# Minibinder variants against a Micrococcales Dabb family protein

Target, a Dabb family protein from Micrococcales: MSAGALIRAPIDRRVQDRRVTEPTPPERPVVHVVLTRWKPDAPADALESMRARTRRFPVTVPGVLGVVEGPSSSPEGLEAGYTWALVVTFRDARARDAYLTHPAHLPVAEVIGEFAERLVVFDLDG

Starting minibinder, 63 residues: RYRIFIYHDSDGNYRLLFVERDDEGETYVDIRVPARNQEEAREIARRIARRLGIREENVFPAA

Predicted complex (target, then binder):
């Protein structure tokens, strides 16, 4: 009884909720932007260690396509007091969501949470 | 020691990630909280932290 090529999809699709099995939407990159102004007493070595961790995100965090971080180089003087930016590009929103609780990211979030006196997080789809 | 990270998932839920970090590794507990916005989630997190003996300085946005 090896009919093999069975037409089973209709039944399995209804039982498994067709919407859950639908094709994954096309990848749409997410650009995650973080701006900080540091407390006056933020330890320089803690900040540098955190920055070094962010530069490793393409290796340590699945779905990170790239990282750019650092102080403003703008000549316009329109930073509004923010002194550091982190820009992480993700393959898609799922990768960005997983990053928020990823072990490689949490030490970075801790330093930001402890030492940023101002924080902006701004995500945009690419 | 314990840290609490506040985040908002793509399903619209505010969640708290509890992390204990020591020499042997890290352990994680993740819960949903009934918050309508970031400020409410932060207040809930601070209340939970107080009851568990976690310092309020160890409550962070996930950023």
């Amino acid at each position: 009884m090896s009919a093999g090529a069975l037409i089973r999809a209709p039944i399995d699709r209804r039982v498994q909720d067709r919407r859950v099995t639908e094709p994954t939407p096309p990848e749409r990159p997410v650009v995650h932007v973080v701006l900080t102004r540091w407390k006056p007493d933020a330890p320089a070595d803690a900040l540098e260690s955190m920055r070094a961790r962010t530069r490793r995100f393409p290796v340590t965090v699945p779905g990170v396509l790239g990282v750019v971080e650092g102080p403003s180089s703008s000549p316009e003087g329109l930073e509004a007091g923010y002194t550091w930016a982190l820009v992480v590009t993700f393959r898609d929103a799922r990768a960005r969501d997983a990053y928020l609780t990823h072990p490689a990211h949490l030490p970075v979030a801790e330093v930001i949470g402890e030492f940023a006196e101002r924080l902006v997080v701004f995500d945009l789809d690419g | 020691r314990y840290r609490i990270f506040i985040y908002h998932d793509s399903d619209g839920n505010y969640r708290l990630l509890f992390v204990e970090r020591d020499d042997e590794g890290e352990t994680y507990v993740d819960i949903r909280v009934p918050a309508r916005n970031q400020e409410e989630a932060r207040e809930i997190a601070r209340r939970i932290a107080r009851r568990l003996g976690i310092r309020e300085e160890n409550v962070f946005p996930a950023a």

The site lay mainly along the target's helical stretch from D97 to E114, beside strand residues H32, L119 and V121. The binder set its sheet against it, with F5, Y7 and L17 covering target T101, L106 and A109, and R1, R3 and R21 forming salt bridges with target E110.

Structures and outcomes alike came from computation, not from an assay. Each variant was made from the best design so far, called the template, and its mutations were kept only if it improved on that design. All mutated residues belong to the binder.

## 1. F5→D, S10→D, L17→Y

F5 had rested on target L106, A109 and E110, and L17 on target T101 and L106, while S10 hydrogen-bonded to target D97. With these mutations, the binder was predicted to grip far worse. No reliable pose emerged. Aspartates probably suited neither the nonpolar patch nor the acids around it.

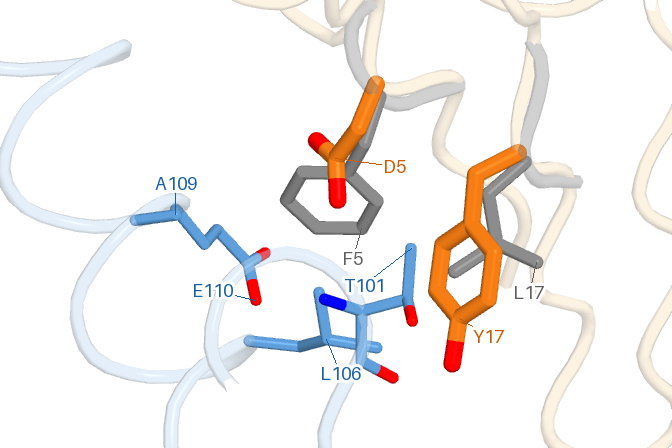
F5→D and L17→Y laid onto the template's pose near target T101, L106, A109 and E110, with old side chains gray, new ones orange and target residues blue. The close-ups each come from a single predicted structure, whose polar contacts are dashed; the description keeps to bonds found in a majority of the models.

## 2. S10→R, A63→K

S10 had hydrogen-bonded to target D97, and the A63 backbone to target H32. The variant's predicted affinity decreased sharply, and its placement was uncertain. Arginine may have been too long for the loop, or lysine too polar beside target L119 and V121.

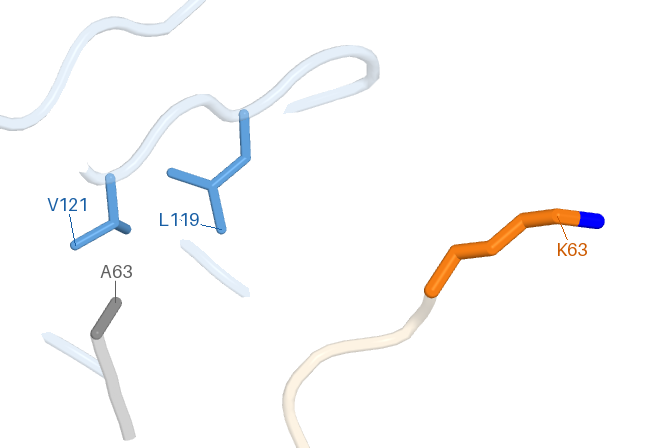
A63→K laid onto the template's pose, with target L119 and V121.

## 3. Y7→N, L17→V, A63→Y

Y7 had contacted target T101, L17 target T101 and L106, and the A63 backbone target H32. Against the template, the computed result was far worse, with no dependable complex. Shrinking two sheet residues may have thinned the packing surface, while tyrosine may have crowded the terminus.

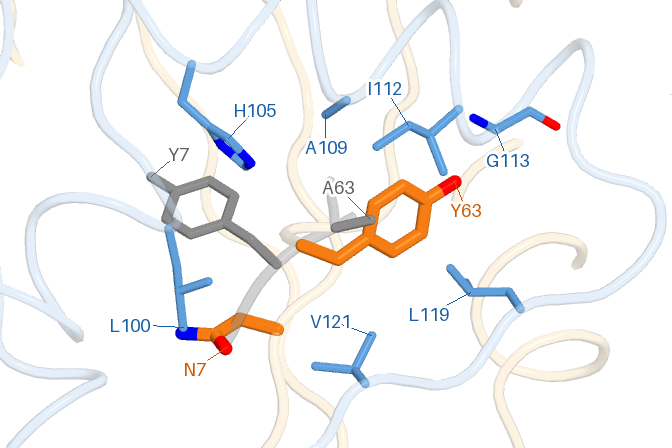
A63→Y and Y7→N, with target L100, H105, I112, L119 and V121.

## 4. R21→K, A63→H

R21 had paired with target E110, and the A63 backbone with target H32. The variant was predicted to associate less readily than the template, and could not be placed with confidence. Lysine kept the charge, so the cost may have come from losing arginine's forked hydrogen-bonding group or from adding histidine.

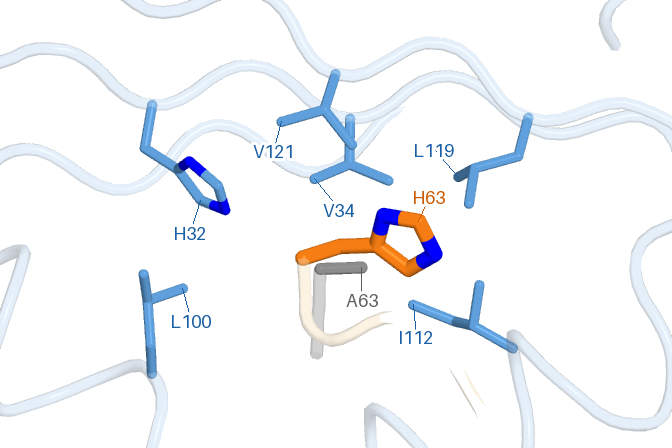
A63→H laid onto the template's pose, with target H32, V34, L100, I112, L119 and V121.

## 5. L17→V, Y28→F

L17 had lain against target T101 and L106, while Y28 grazed target P103 and L106. The expected effect on affinity was detrimental. The pose was unresolved, but the shorter valine plausibly failed to reach the surface that leucine had covered.

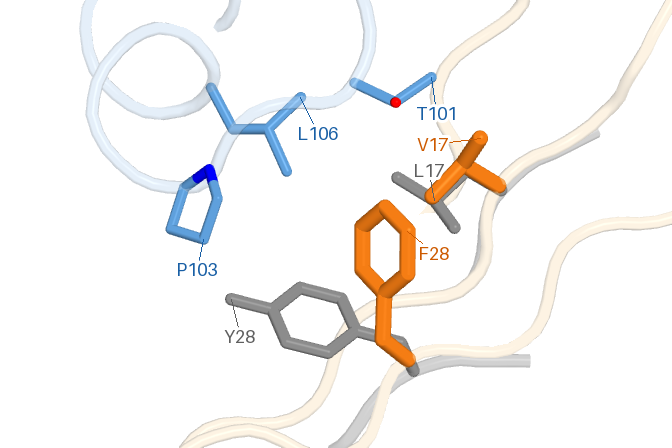
Y28→F and L17→V, with target T101, P103 and L106.

## 6. R3→M, R21→E, A63→E

Both arginines had formed salt bridges with target E110, and the A63 backbone had bonded to target H32. The computed verdict was strongly detrimental, and no convincing pose remained. Removing two positive charges and adding two negative ones likely turned attraction to this acidic helix into repulsion.

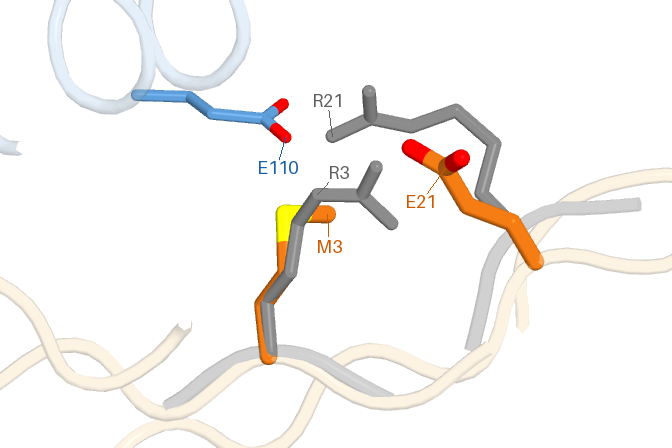
R21→E and R3→M laid onto the template's pose, with target E110.

## 7. R3→Y, S10→K, P61→Y

R3 had paired with target E110 and S10 with target D97, while P61 brushed target A109 and L119. With these mutations, the modelled grip was worse. The new contacts were uncertain, although tyrosine's inability to form a salt bridge may have contributed.

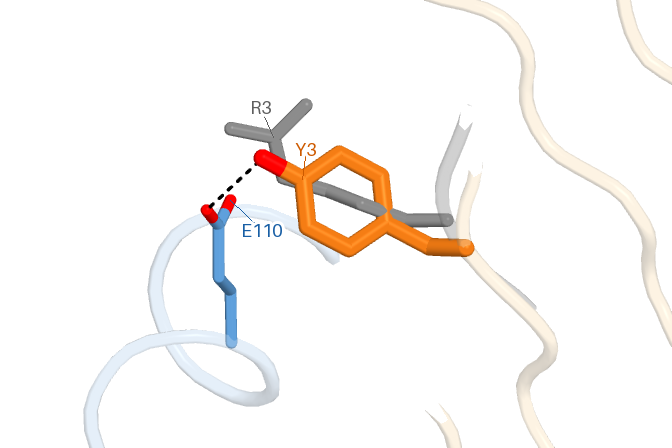
R3→Y, with target E110.

## 8. F60→L, P61→V, A63→G

F60 had covered target E110, G113 and E114, P61 had skimmed target A109 and L119, and the A63 backbone had bonded to target H32. Predicted affinity fell steeply, leaving no trustworthy pose. A glycine such as target G113 leaves a flat spot on a helix that suits a ring. Losing that ring and loosening the binder's tail could both have hurt.

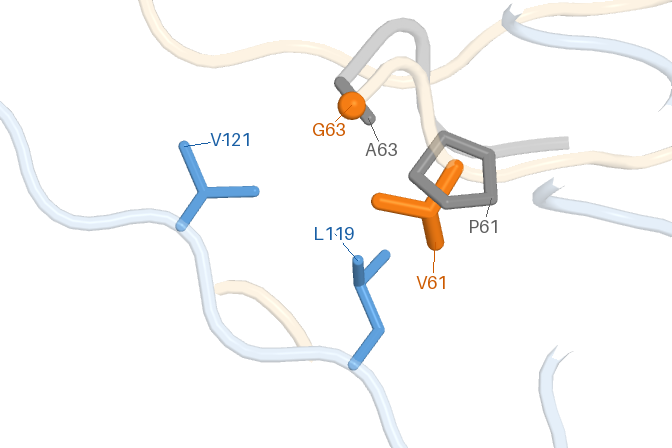
A63→G and P61→V, with target L119 and V121.

## 9. Y7→L, E26→F

Y7 had leaned on target T101, and E26 had made no lasting contact. The computed result was about equivalent to the template, so neither mutation was kept.

L7 still met target T101, F26 reached target L106, P107 and E110, and binder R1 and R3 gained salt bridges with target E114. However, binder F5 lost target L106, suggesting that the new ring partly traded one contact for another.

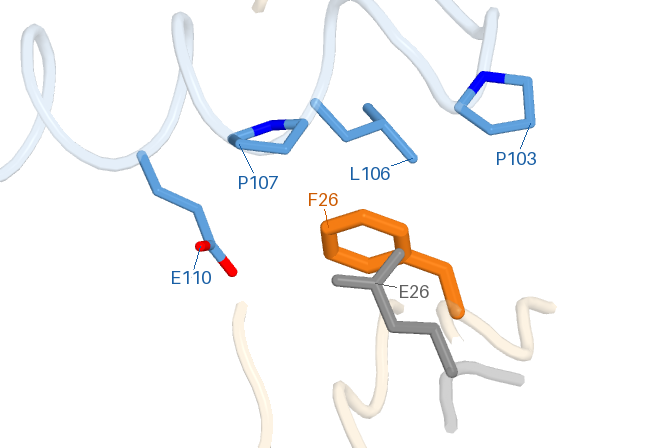
E26→F, with the template laid onto the new pose beside target P103, L106, P107 and E110.

## 10. Y28→F, V29→L

Y28 had only grazed target P103 and L106, and V29 had lacked a steady partner. The variant was predicted to associate more readily, and it became the template.

F28 made no persistent contact, but L29 packed against target I7, near the target's N-terminus. Leucine's extra reach was a plausible cause, though neither mutation was tested alone.

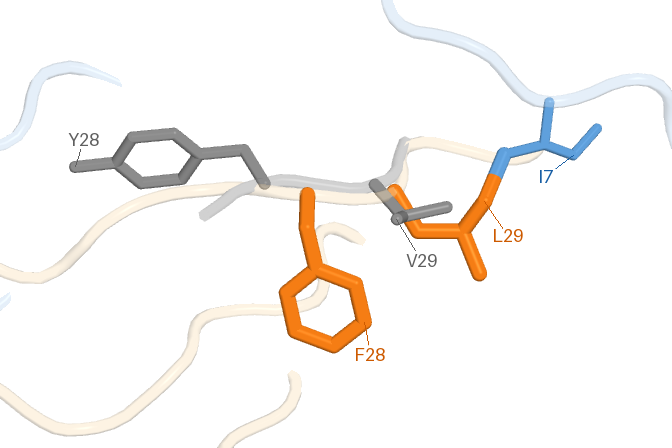
Y28→F and V29→L, with the previous template laid onto the new pose beside target I7.

## 11. F5→W, I31→Y

F5 had sat on target L106, A109 and E110, and I31 on target A5 and I7. The expected effect on affinity was severely detrimental, and the binder had no well-defined position. Both replacements were bulkier and may have held the sheet away from the target.

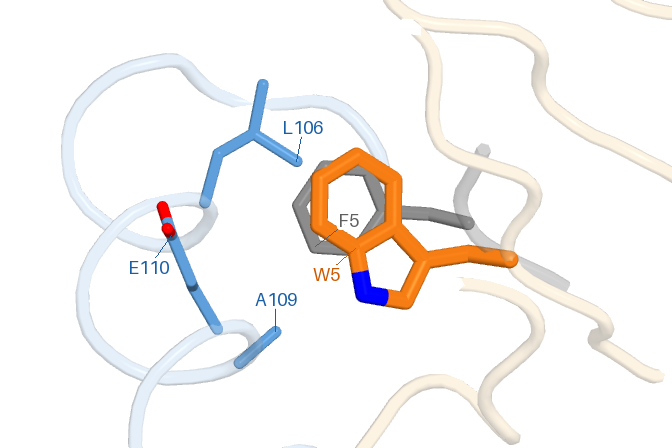
F5→W, with target L106, A109 and E110.

## 12. H8→Y, L17→N, I31→N

H8 had brushed target L100, while L17 packed against target T101 and L106, and I31 against target A5 and I7. The computed verdict was detrimental.

The pose shifted, with Y8 still only brushing target L100. N17 kept target T101 but lost L106, and N31 held no steady contact. Polar amides were probably poor substitutes on these nonpolar surfaces.

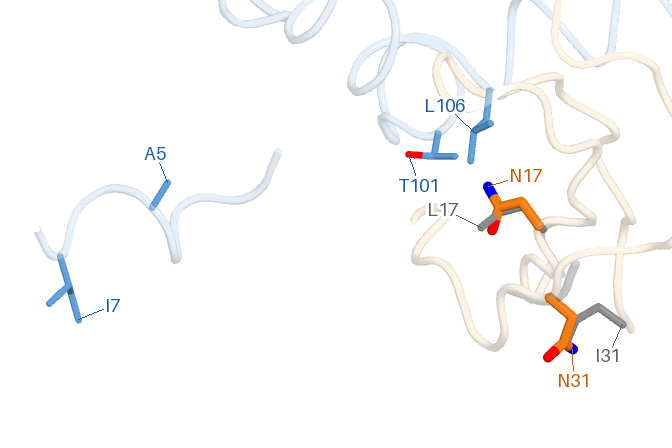
L17→N and I31→N, with target A5, I7, T101 and L106.

## 13. D30→V, F60→Y, A63→I

D30 had lightly touched target I7, and F60 had covered target E110, G113 and E114. In this template, the A63 backbone bonded to target H105. With these mutations, the binder was predicted to grip worse.

Y60 kept the ring's contacts, and I63 kept its backbone bond while adding packing against target I112, L119 and V121. V30 made no stable contact, and binder A62 lost its backbone bond to target H105. These mixed changes did not clearly explain the decline.

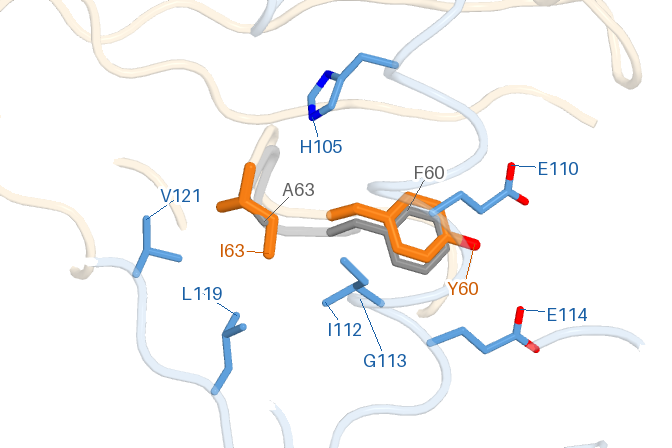
A63→I and F60→Y, with target H105, E110, I112, G113, E114, L119 and V121.

## 14. D22→T, P61→L, A63→V

D22 had made no regular contact, P61 had skimmed target A109, G113 and L119, and the A63 backbone had bonded to target H105. Predicted affinity was roughly maintained, and the template stayed.

T22 remained unengaged and L61 marginal. V63 made backbone bonds to target Y99 and H105 and packed against target I112 and V121. That gain may have been offset as binder F60 lost target E114 and binder A62 lost its bond to target H105.

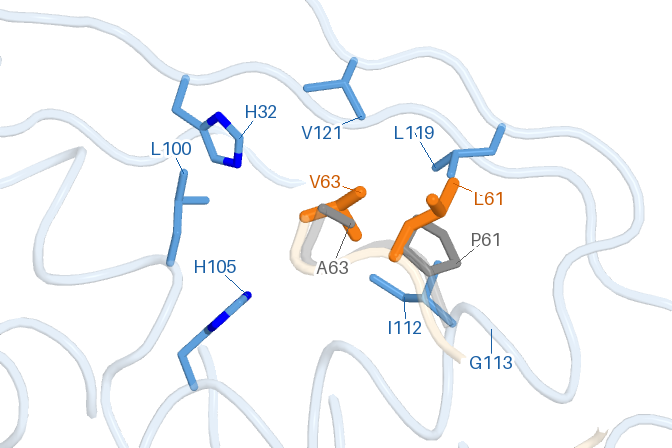
A63→V and P61→L, with target H105, I112, G113, L119 and V121.

## 15. E24→K, L29→I, D30→T

L29 had packed against target I7, D30 had grazed it, and E24 had lacked a partner. Against the template, the computed result was worse. None of the new residues held a steady contact. Isoleucine, which branches near the backbone like the original valine, may have had the wrong shape to reach target I7.

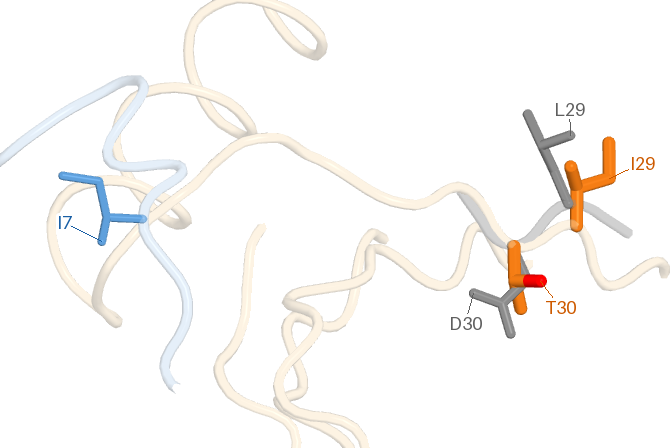
D30→T and L29→I, with target I7.

## 16. R3→P, S10→Y, P61→I

R3 had formed a salt bridge with target E110. S10 had lightly touched target D97, and P61 target A109, G113 and L119. The variant was predicted to associate far less readily, with no credible pose. Proline removed both a charge and a backbone NH, so it may have disrupted the strand as well as the salt bridge.

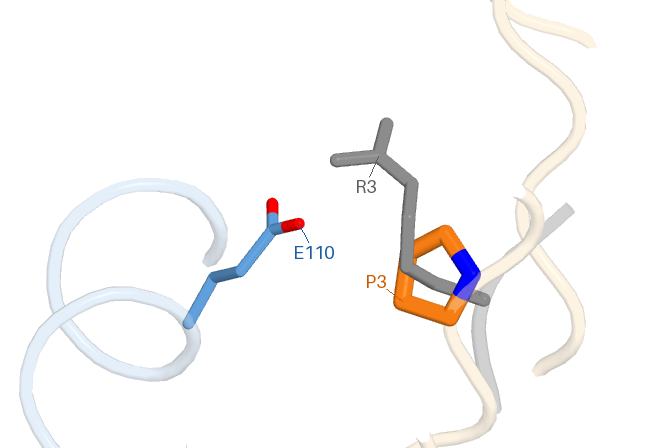
R3→P, with target E110.

## 17. D9→N, I31→V, A63→V

D9 had made no lasting contact, I31 had rested on target A5 and I7, and the A63 backbone had bonded to target H105. The expected effect on affinity was beneficial, and all three mutations were carried forward.

N9 packed against target D97, and binder S10 gained a backbone bond to it, plausibly because repulsion between the two aspartates was gone. V63 bonded through its backbone to target Y99 and H105 and nestled against target A109, I112 and V121, while V31 lost its contacts. A63→V had also appeared in the neutral variant 14, so the accompanying mutations seemed to matter.

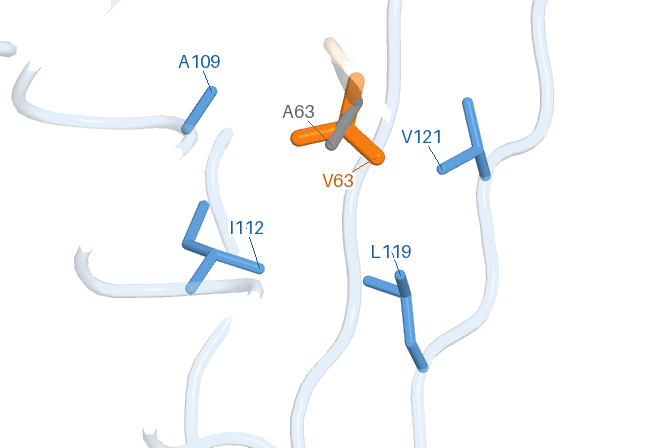
A63→V, with target A109, I112, L119 and V121.

## 18. R32→K, I48→E, P61→L

Neither R32 nor the helix residue I48 had steadily touched the target, and P61 had only brushed target A109 and L119. The computed verdict was beneficial, and this variant became the template.

K32 and E48 stayed unengaged, and L61 touched as lightly as proline had. The pose shifted, separating binder F60 from target E114, binder A62 from target L100 and binder V63 from target A109. The contacts did not account for the improvement.

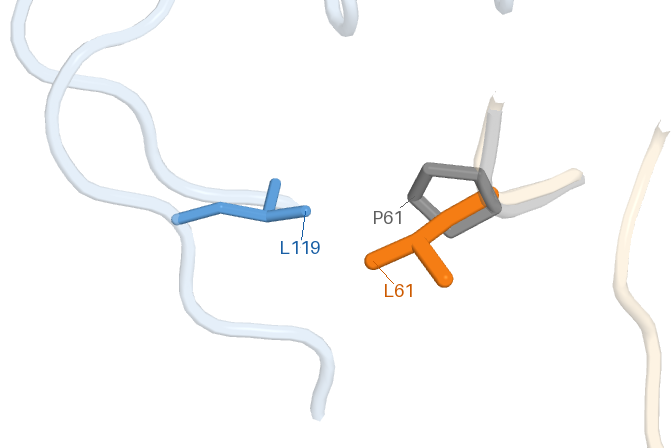
P61→L, with the previous template laid onto the new pose beside target L119.

## 19. L17→F, R46→L

L17 had lain on target T101 and L106, and R46, in the binder's helix, had made no steady contact. With these mutations, the modelled grip was about the same, so the template stayed.

F17 met the same residues, L46 remained unengaged, and binder A62 regained target L100. Position 17 apparently had room for a larger nonpolar side chain.

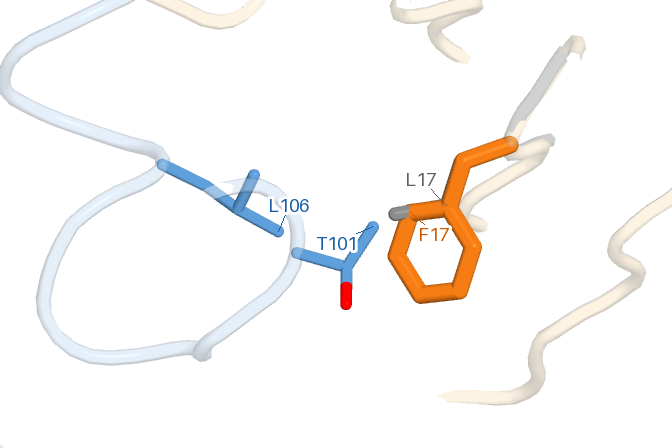
L17→F, with target T101 and L106.

## The best design and what the predictions favored

Variant 18 was the best overall: RYRIFIYHNSDGNYRLLFVERDDEGETFLDVKVPARNQEEAREIARREARRLGIREENVFLAV

It carried D9→N, Y28→F, V29→L, I31→V, R32→K, I48→E, P61→L and A63→V. It was predicted to bind far better than the starting design, through a confidently modelled interface.

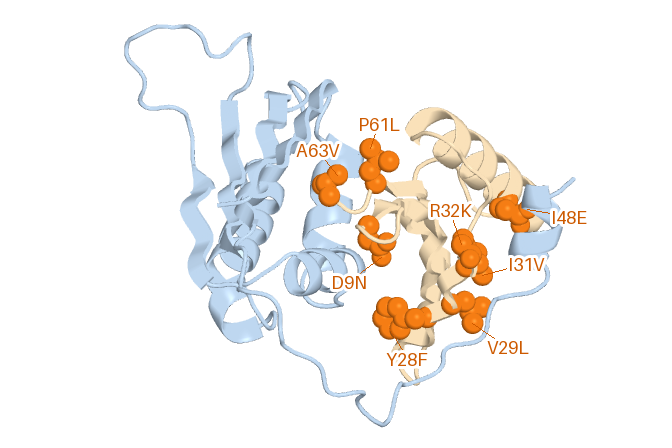
The whole final complex, with the target pale blue, the binder pale orange and side chains that differ from the start as orange spheres.

The predictions favored a largely nonpolar sheet face over target L100, T101, L106 and A109. That meant phenylalanine at binder position 5, tyrosine or perhaps leucine at 7, and leucine or phenylalanine at 17. Binder F28 on target P103 and F60 on target E110 and G113 flanked this core. Leucine at 29 accompanied a gain, though its contact with target I7 was not among the final ones.

At the acidic edges, they favored binder R3 against target E110 and a small, neutral N9 and S10 beside target D97. At binder position 63, valine fitted against target I112 and V121 while its backbone bonded to target Y99 and H105.

Because mutations always came in groups, the changes to avoid remained inferences. The predictions disfavored acids facing target D97 or E110, loss of binder R3, aspartate or tryptophan at 5, charged or bulky residues at 10, small or polar residues at 17, replacement of F60, and glycine, charged or aromatic residues at 63.